# Mutating a minibinder against Nostoc uracil phosphoribosyltransferase

The target was uracil phosphoribosyltransferase from Nostoc sp.

Target sequence: MTVQLRVYVPPHPLIKHWLAVARDAATPSVLFRSAITELGRWLTYEAAREWLPTEETTVQTPLEICPATVINPQVPVAVVPILRAGLGLLEGAQTVLPLASIYHLGLVRNEETLEASCYLNKLPEKFDPQTRVLITDPMLATGGSIMKAMSELTERGVDPSLVRIVSVVAAPPALQKLNAAYSGLIVYTATIDETVNDQGFIVPGLGDAGDRIFGT

Starting binder sequence: LPANVQIVELPSRIDDGGVDVDITVTMTFVLKGDGPDIDITTSSSASSFSDKSQDEIARLMAEALRQYRRWAPRARQ

The predicted pose of the binder on its target:
């Protein structure tokens, strides 16, 4: 059998800058949260390019009628932040997708098995099959959380080909799980690191994104 | 092969419950400035991915990323 995964690491100086701020251990929580917000904005901008459906129309300028391309308002768009840390990316993502519905997922990882379970689920019972879903999760490490999120979405009728994942740091264990289960899935990330340690942290990574975003 | 493209193809064979499973991970890196577009293709002789196969695939991806990191600075010059 053969499966495919596409990962985009956009070569944007703003993404590189805010990644460096986020990686720096000396960055205080207020600035760390700002960095994650900016990463959410620019990564979501990159993810939107070939994901949002458009339609052709005309507009009346003050001078004349001209052709225009607009976002198709009939196609639903949803953002699904994985709590807590995904809320940091959501702030920036909302500036790019101001009309998107927001559906929170609270997932907690068992520290010994690294399996995810859901303590909060605000997903609707069913999604329109044309819905574009953006998942925000800063750290794709062992993959338990993102795999649980994908499972919850697909059982509600979401088409995986219309899903985009926005992360700050991704690592092979999570990417492998996504690739194995969801052929053709697309990930946007600020960087890929090679290693997940015995405690499930990406190395060099950026530490605990949730704690650094929220000052805990 | 264009100068901004690297293809890393890593074959492996594992024993999975007494059955030989052939795995290949191919990572194609296309440099766009300092950031790559990455296609990851995984093939297996099995009809599904066991936990053992998934662990090996993750290991092969990490190796491909290490090869990319050695190549990428030279390709940018």
């Amino acid at each position: 059998m053969t499966v495919q995964l596409r990962v985009y690491v956009p070569p944007h100086p703003l993404i590189k800058h805010w990644l460096a701020v986020a990686r720096d251990a000396a960055t205080p929580s207020v600035l760390f949260r700002s960095a994650i917000t900016e990463l959410g904005r620019w990564l979501t901008y990159e993810a939107a390019r070939e994901w949002l459906p458009t339609e052709e129309t005309t507009v009346q300028t003050p001078l004349e009628i001209c052709p225009a391309t607009v976002i198709n308002p009939q196609v639903p768009v949803a953002v699904v932040p994985i709590l807590r840390a995904g809320l940091g990316l959501l702030e920036g993502a909302q500036t790019v997708l101001p009309l998107a519905s927001i559906y929170h997922l609270g997932l907690v990882r068992n520290e010994e098995t690294l399996e995810a379970s859901c303590y909060l689920n605000k997903l609707p019972e069913k999604f329109d099959p044309q819905t574009r879903v953006l998942i925000t999760d800063p750290m794709l490490a062992t993959g338990g959380s993102i795999m649980k999120a994908m499972s919850e979405l697909t059982e509600r009728g979401v088409d995986p080909s219309l899903v985009r994942i926005v992360s700050v740091v991704a690592a092979p264990p999570a990417l492998q799980k996504l690739n194995a289960a969801y052929s053709g899935l697309i990930v946007y990330t600020a960087t890929i690191d090679e290693t997940v340690n015995d405690q499930g942290f990406i190395v060099p990574g950026l530490g605990d994104a949730g704690d650094r975003i929220f000052g805990t | 092969l264009p100068a901004n493209v690297q293809i890393v193809e890593l074959p492996s064979r594992i024993d999975d419950g007494g059955v030989d499973v052939d795995i290949t991970v191919t990572m194609t890196f296309v440099l766009k400035g300092d950031g790559p577009d990455i296609d990851i293709t995984t093939s297996s002789s099995a009809s599904s991915f066991s936990d053992k196969s998934q662990d090996e695939i993750a290991r092969l991806m990490a190796e491909a990323l290490r090869q990319y990191r050695r190549w990428a600075p030279r390709a940018r010059q």

All structures here were computer models, and every effect on binding was predicted from them rather than measured.

## The pairing strand and the helix

The first variant was P36V+R69K. On the binder's third strand, P36 lay against target V9 and shared a backbone hydrogen bond with it. On the helix, R69 bonded to the backbone of target I192 and formed a salt bridge with E194.

The short version for P36V+R69K: predicted binding was far better, and this became the parent sequence. Both new residues kept the old contacts, and K69 also reached target D193. Binder K32, D34 and D37 gained contacts with target P11, H12 and R6, respectively. Valine suits a strand much better than proline and may have steadied this stretch, though the two mutations were not separated.

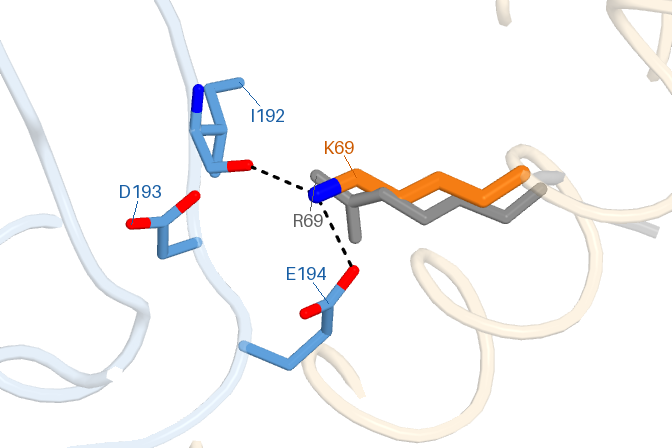
R69K beside target I192, D193 and E194, with the old side chain gray, the new one orange and target residues blue. These views use one predicted model apiece and draw its polar contacts as dashes; the description keeps to bonds found in a majority of the models.

D39N+S43D changed two strand residues: D39 had hydrogen-bonded to target Q4, and S43 had rested on target T2. Predicted binding afterward was slightly better than that of the parent sequence, so both mutations were carried forward. N39 only grazed target L5 and R6, while D43 added a hydrogen bond to T2. A carboxylate is a good partner for a threonine hydroxyl, which may account for the small gain.

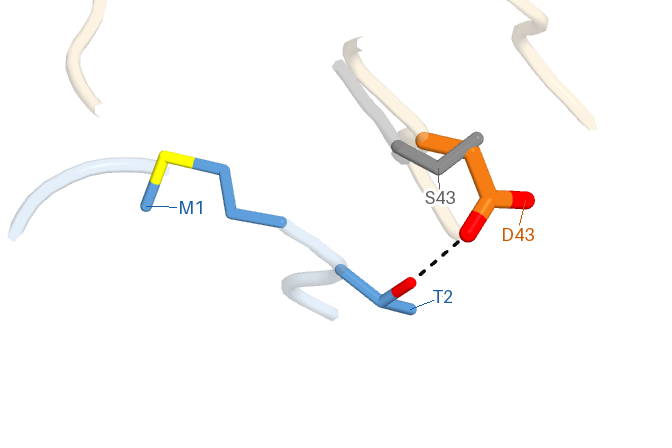
S43D with target M1 and T2.

In I40W+I57Y, aromatics replaced two isoleucines. I40 had paired with the backbone of target L5, and I57, on the helix, had touched target Q176. This variant was predicted to bind far worse and was dropped. W40 reached target L5, L175 and Q176, and Y57 stayed on Q176, but binder D34 and D43 each lost a contact. Two large rings converging on one glutamine may have crowded the interface.

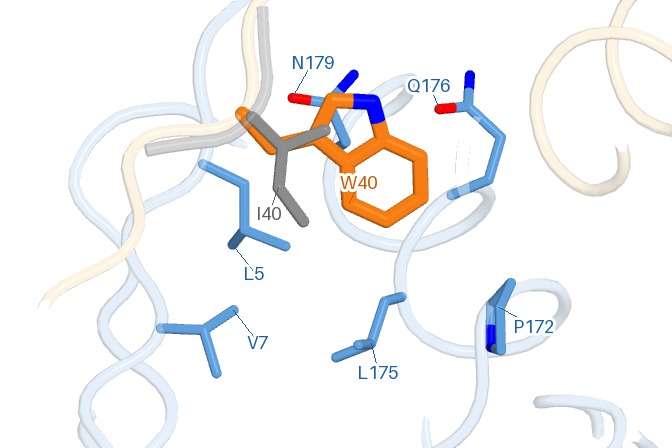
I40W among target L5, V7, P172, L175, Q176 and N179.

## The flanking loops and their neighbors

K32E+S47D introduced two acids. K32, on the second strand, had leaned on target P11, while loop residue S47 had hardly reached target M1. With these mutations, the modelled binder engaged the target about as before, and the parent sequence stayed. E32 switched to a hydrogen bond with target Y8, perhaps an even trade, and D47 remained at the fringe.

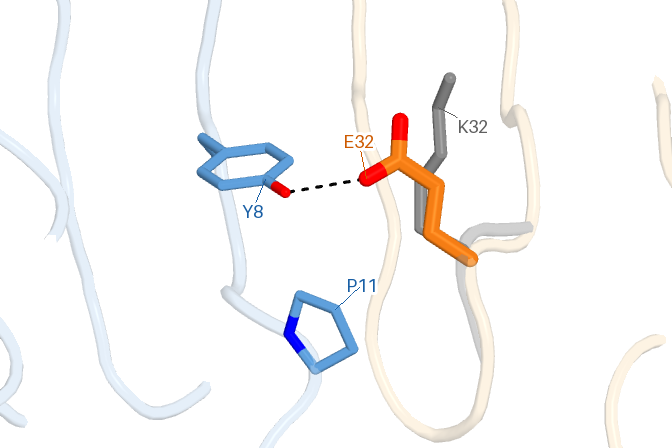
K32E with target Y8 and P11.

D34I+F49V altered the loops at both ends of the pairing strand. D34 had touched target P11 and hydrogen-bonded with H12 and K16, while F49 had nestled against target M1, V3 and A180. The pair appeared to impair predicted binding severely and was discarded. The binder could not be placed reliably, so there were no new contacts to interpret. Removing a polar anchor and shrinking a hydrophobic one may have loosened both ends at once.

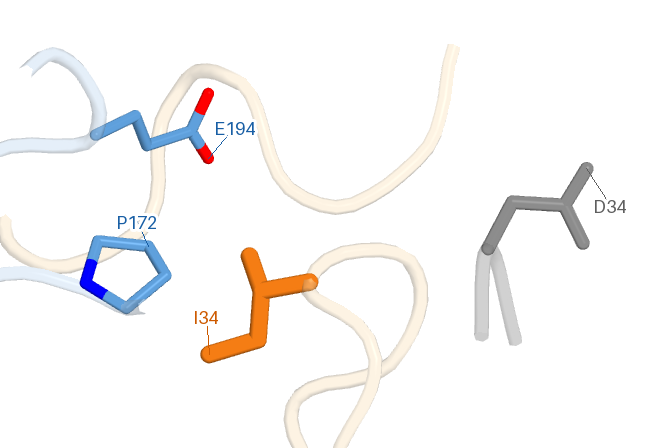
D34I, with the parent binder laid onto the variant's pose and target P172 and E194 drawn.

## Side chains along the helix and strand

I57Q+R66K changed the helix, where I57 lay against target Q176 and R66 just brushed target E194. For this variant, computed affinity stayed about level with the parent sequence, which was retained. Q57 and binder Q54 both hydrogen-bonded to Q176, and K66 settled against E194. Binder A58 and A62 lost their contacts with target P173 and E194, so gains and losses may have cancelled.

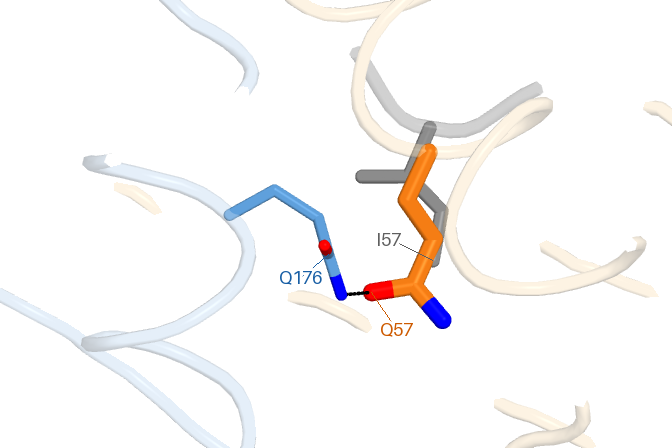
I57Q next to target Q176.

Next came D37I+A62V. D37 had formed a salt bridge with target R6 and touched Y8, and A62 had sat against target E194. The short version: predicted binding was worse, and neither mutation was kept. I37 touched R6 and Y8 without the charge pairing, while V62 added target P172. Binder A58 came off target P173, and K32 and D34 also lost contacts. The missing salt bridge could have mattered, as could extra bulk under the helix.

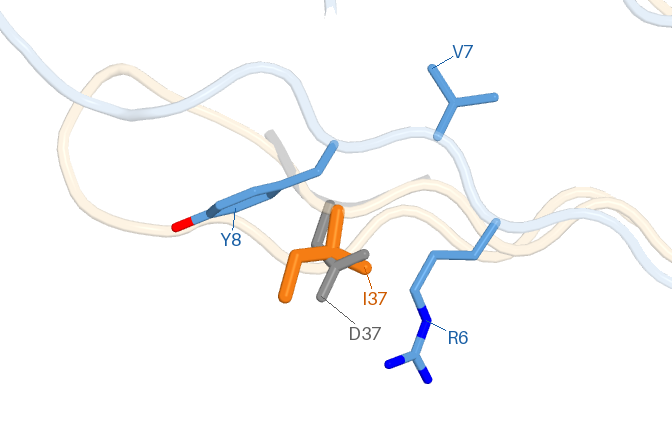
D37I across from target R6, V7 and Y8.

K32M+F49Q replaced the lysine on target P11 and the aromatic ring on target M1, V3 and A180. Modelled binding was worse than that of the parent sequence, so the variant was set aside. M32 still met P11, but Q49 only skimmed A180, and binder D43 traded target T2 for the M1 backbone. The ring was the likelier loss, since a polar glutamine covers a hydrophobic patch poorly. That reading also fit the variant containing F49V.

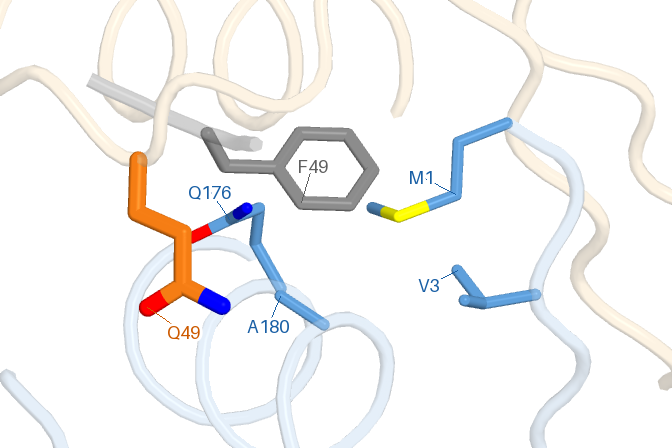
F49Q with target M1, V3, Q176 and A180.

K32E+K69R exchanged two lysines. K32 had touched target P11, and K69 had bonded to the backbone of target I192 while bridging D193 and E194. The variant was predicted to bind slightly worse and was not adopted. E32 again moved to target Y8. R69 held I192 and E194 but missed D193, although binder R66 gained a bridge to E194. Since K32E had been tolerated alongside S47D, the lost D193 bridge was a plausible small cost.

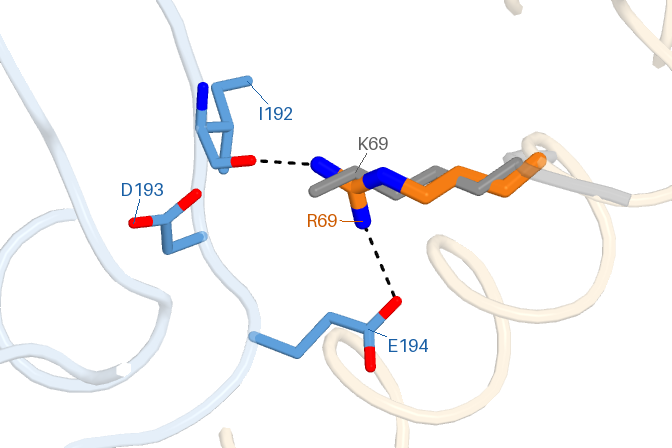
K69R near target I192, D193 and E194.

## Around target Q176 and the N-terminus

In D37L+Q54N, the outgoing D37 had contacted target R6 and Y8, and Q54 had rested on target Q176. With both mutations in, the binder was expected to bind about as readily as before, leaving the parent sequence unchanged. L37 kept Y8 but gave up the R6 salt bridge, and N54 added a hydrogen bond to Q176. Either these changes offset each other or neither mattered much. The bridge did not look essential.

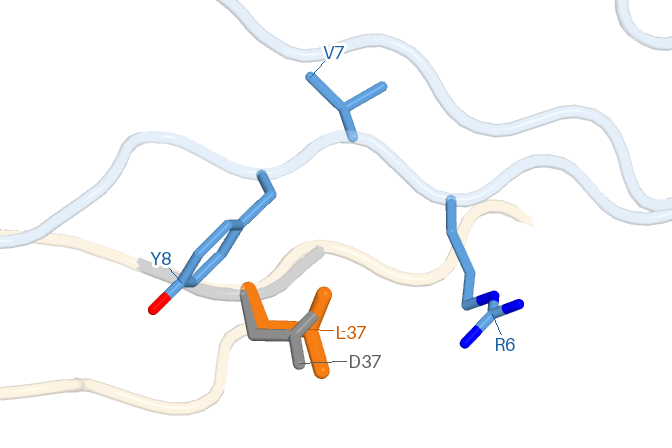
D37L alongside target R6, V7 and Y8.

Q54N+I57A shortened two helix residues that both lay against target Q176. The pair appeared to improve predicted binding, and it became the new parent sequence. N54 hydrogen-bonded to Q176, A57 still touched it, and binder T42 now pressed against it too.

A small residue at 57 may have given Q176 room to settle between helix and strand, consistent with the level result for the glutamine variant and the poor one for the tyrosine variant. Q54N had brought no net gain beside D37L, which hinted at a role for I57A without isolating it.

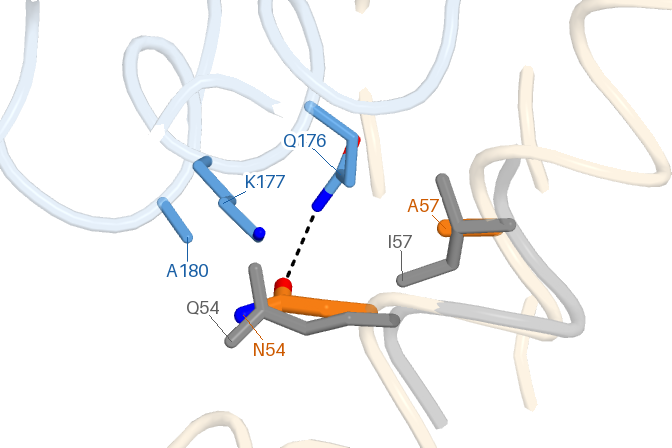
Q54N and I57A with target Q176, K177 and A180.

T42V+D43E changed adjacent strand positions. T42 had paired with the backbone of target V3 and hydrogen-bonded to Q176 and N179, while D43 had bonded to target T2. Predicted affinity stayed roughly level, and the parent sequence stood. V42 retained only the backbone pairing, and E43 touched T2 without a hydrogen bond. Those polar bonds may have been worth little, as often happens where water can supply equivalent partners.

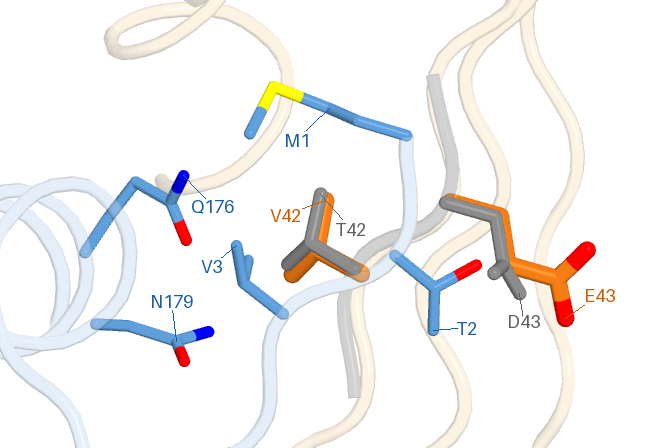
T42V and D43E with target M1, T2, V3, Q176 and N179.

S48W+M61L involved a loop serine that scarcely met target M1 and a helix methionine spanning target P172, L175 and Q176. The short version: likely no change in modelled binding, so the pair was not taken up. W48 stayed largely clear of the target despite its size. L61 lost L175 but kept P172 and Q176, suggesting that a similar hydrophobic side chain could do most of the methionine's job.

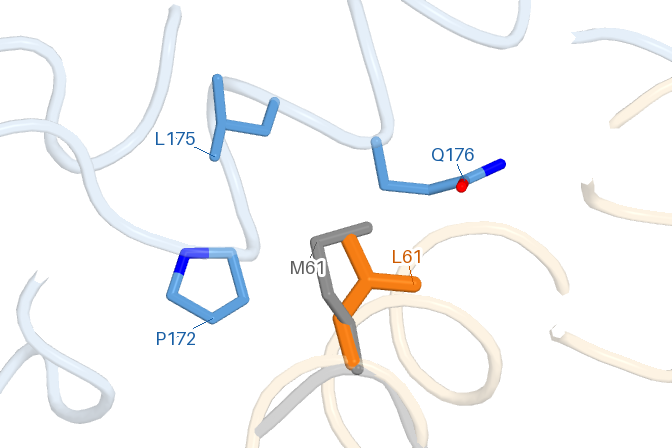
M61L against target P172, L175 and Q176.

T42V+S47D again replaced the threonine bonded to target V3, Q176 and N179, this time with the serine on the edge of target M1. Computed binding was on par with that of the parent sequence, which remained in place. V42 kept its backbone bond to V3, and D47 made little contact. Two level results suggested that the threonine hydroxyl was dispensable when a residue of similar shape took over.

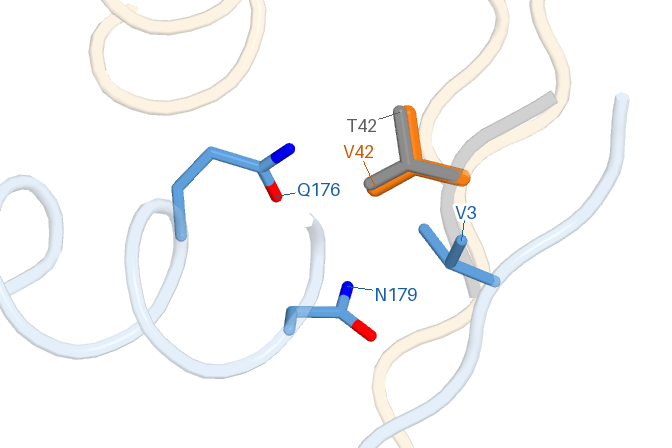
T42V with target V3, Q176 and N179.

## The strand edge and the acidic loop

I38N+T42N put two asparagines into the strand. I38 had met target V7 through both side chain and backbone, and T42 had engaged target V3, Q176 and N179. This variant bound worse in the prediction and was dropped. Both backbone bonds survived, N38 still touched V7, and N42 bonded to Q176 but not N179. Binder K32 left target P11 and approached the like-charged R6.

Asparagine favors strands less than the beta-branched isoleucine, threonine and valine, and it is a poor match for hydrophobic V7. Either effect could explain why this pair suffered where the T42V variants did not.

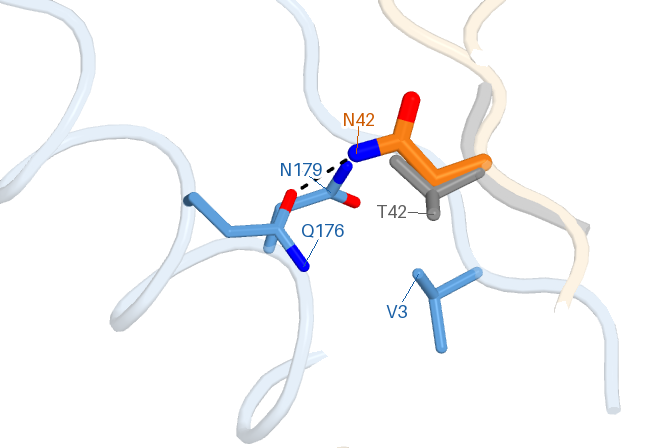
T42N beside target V3, Q176 and N179.

In V36F+D43Q, the outgoing V36 had paired with and leaned on target V9, and D43 had hydrogen-bonded to target T2. The mutated binder was predicted to bind less readily, so the parent sequence was kept. F36 preserved the V9 contacts, while Q43 touched T2 without bonding. Binder D34 lost its bond to target H12, K69 lost target D193, and K32 again drifted toward target R6. Because losing the T2 bond had been tolerated with D43E, the bulky ring was the more likely cause.

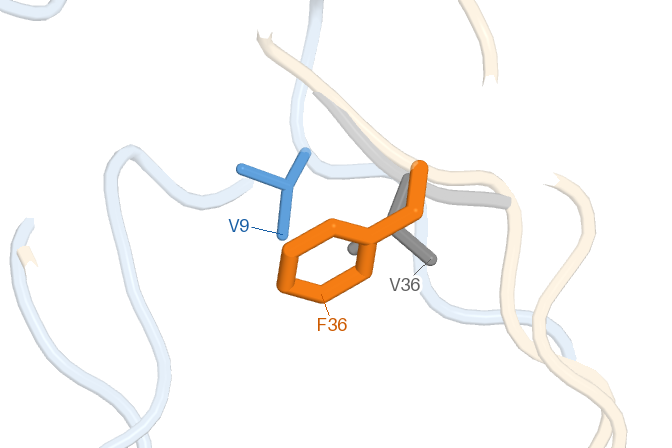
V36F next to target V9.

T41I+K69R changed a threonine that only brushed target T2, V3, Q4 and N179, along with the lysine on target I192, D193 and E194. The pair appeared to have essentially no effect on predicted binding and was not carried forward. I41 remained marginal, and this time R69 made both salt bridges as well as the I192 bond. Either basic residue therefore seemed workable, pointing indirectly to P36V as the larger contributor in the first variant.

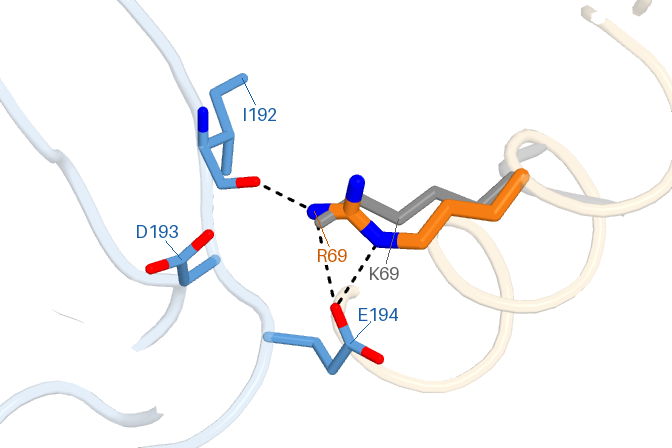
K69R with target I192, D193 and E194.

## The interface as a whole

The best design was the starting binder with P36V+D39N+S43D+Q54N+I57A+R69K. It was predicted to bind far better than the start, and its interface was modelled with confidence.

Final sequence: LPANVQIVELPSRIDDGGVDVDITVTMTFVLKGDGVDINITTDSSASSFSDKSNDEAARLMAEALRQYKRWAPRARQ

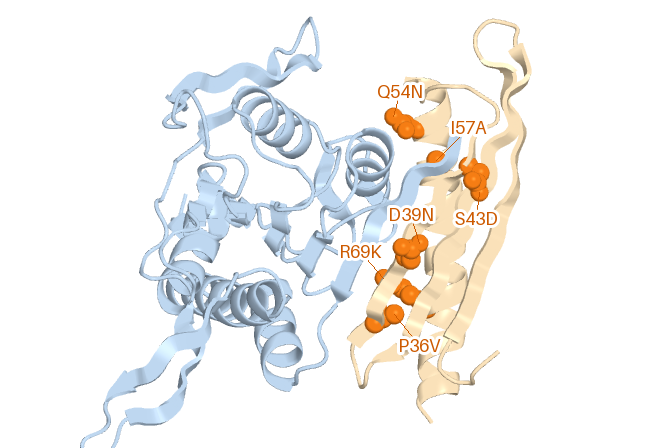
The whole final complex, with the target pale blue, the binder pale orange and side chains that differ from the start as orange spheres.

The predictions favored a binder strand whose positions 36, 38, 40, 42 and 44 paired with the backbone of target V9, V7, L5, V3 and M1. Beta-branched residues suited most of it: valine at 36, isoleucine at 38 and 40, and threonine or valine at 42. At its ends, the favored designs kept polar D34 by target H12 and K16, and aromatic F49 on target M1, V3 and A180.

On the helix, the models favored a short amide at 54 and a small residue at 57 around target Q176, methionine or leucine at 61 over target P172, and a positive charge at 69 facing target D193 and E194. Binder A58 and L65 also covered P172 but were never varied. Binder positions 41, 47 and 48 seemed tolerant.

Since mutations always came in pairs, the warnings were inferences too. The predictions argued against proline at 36, large rings at 36, 40 or 57, asparagines at 38 and 42 together, and replacing D34 or F49. Extra bulk at 62 was also suspect.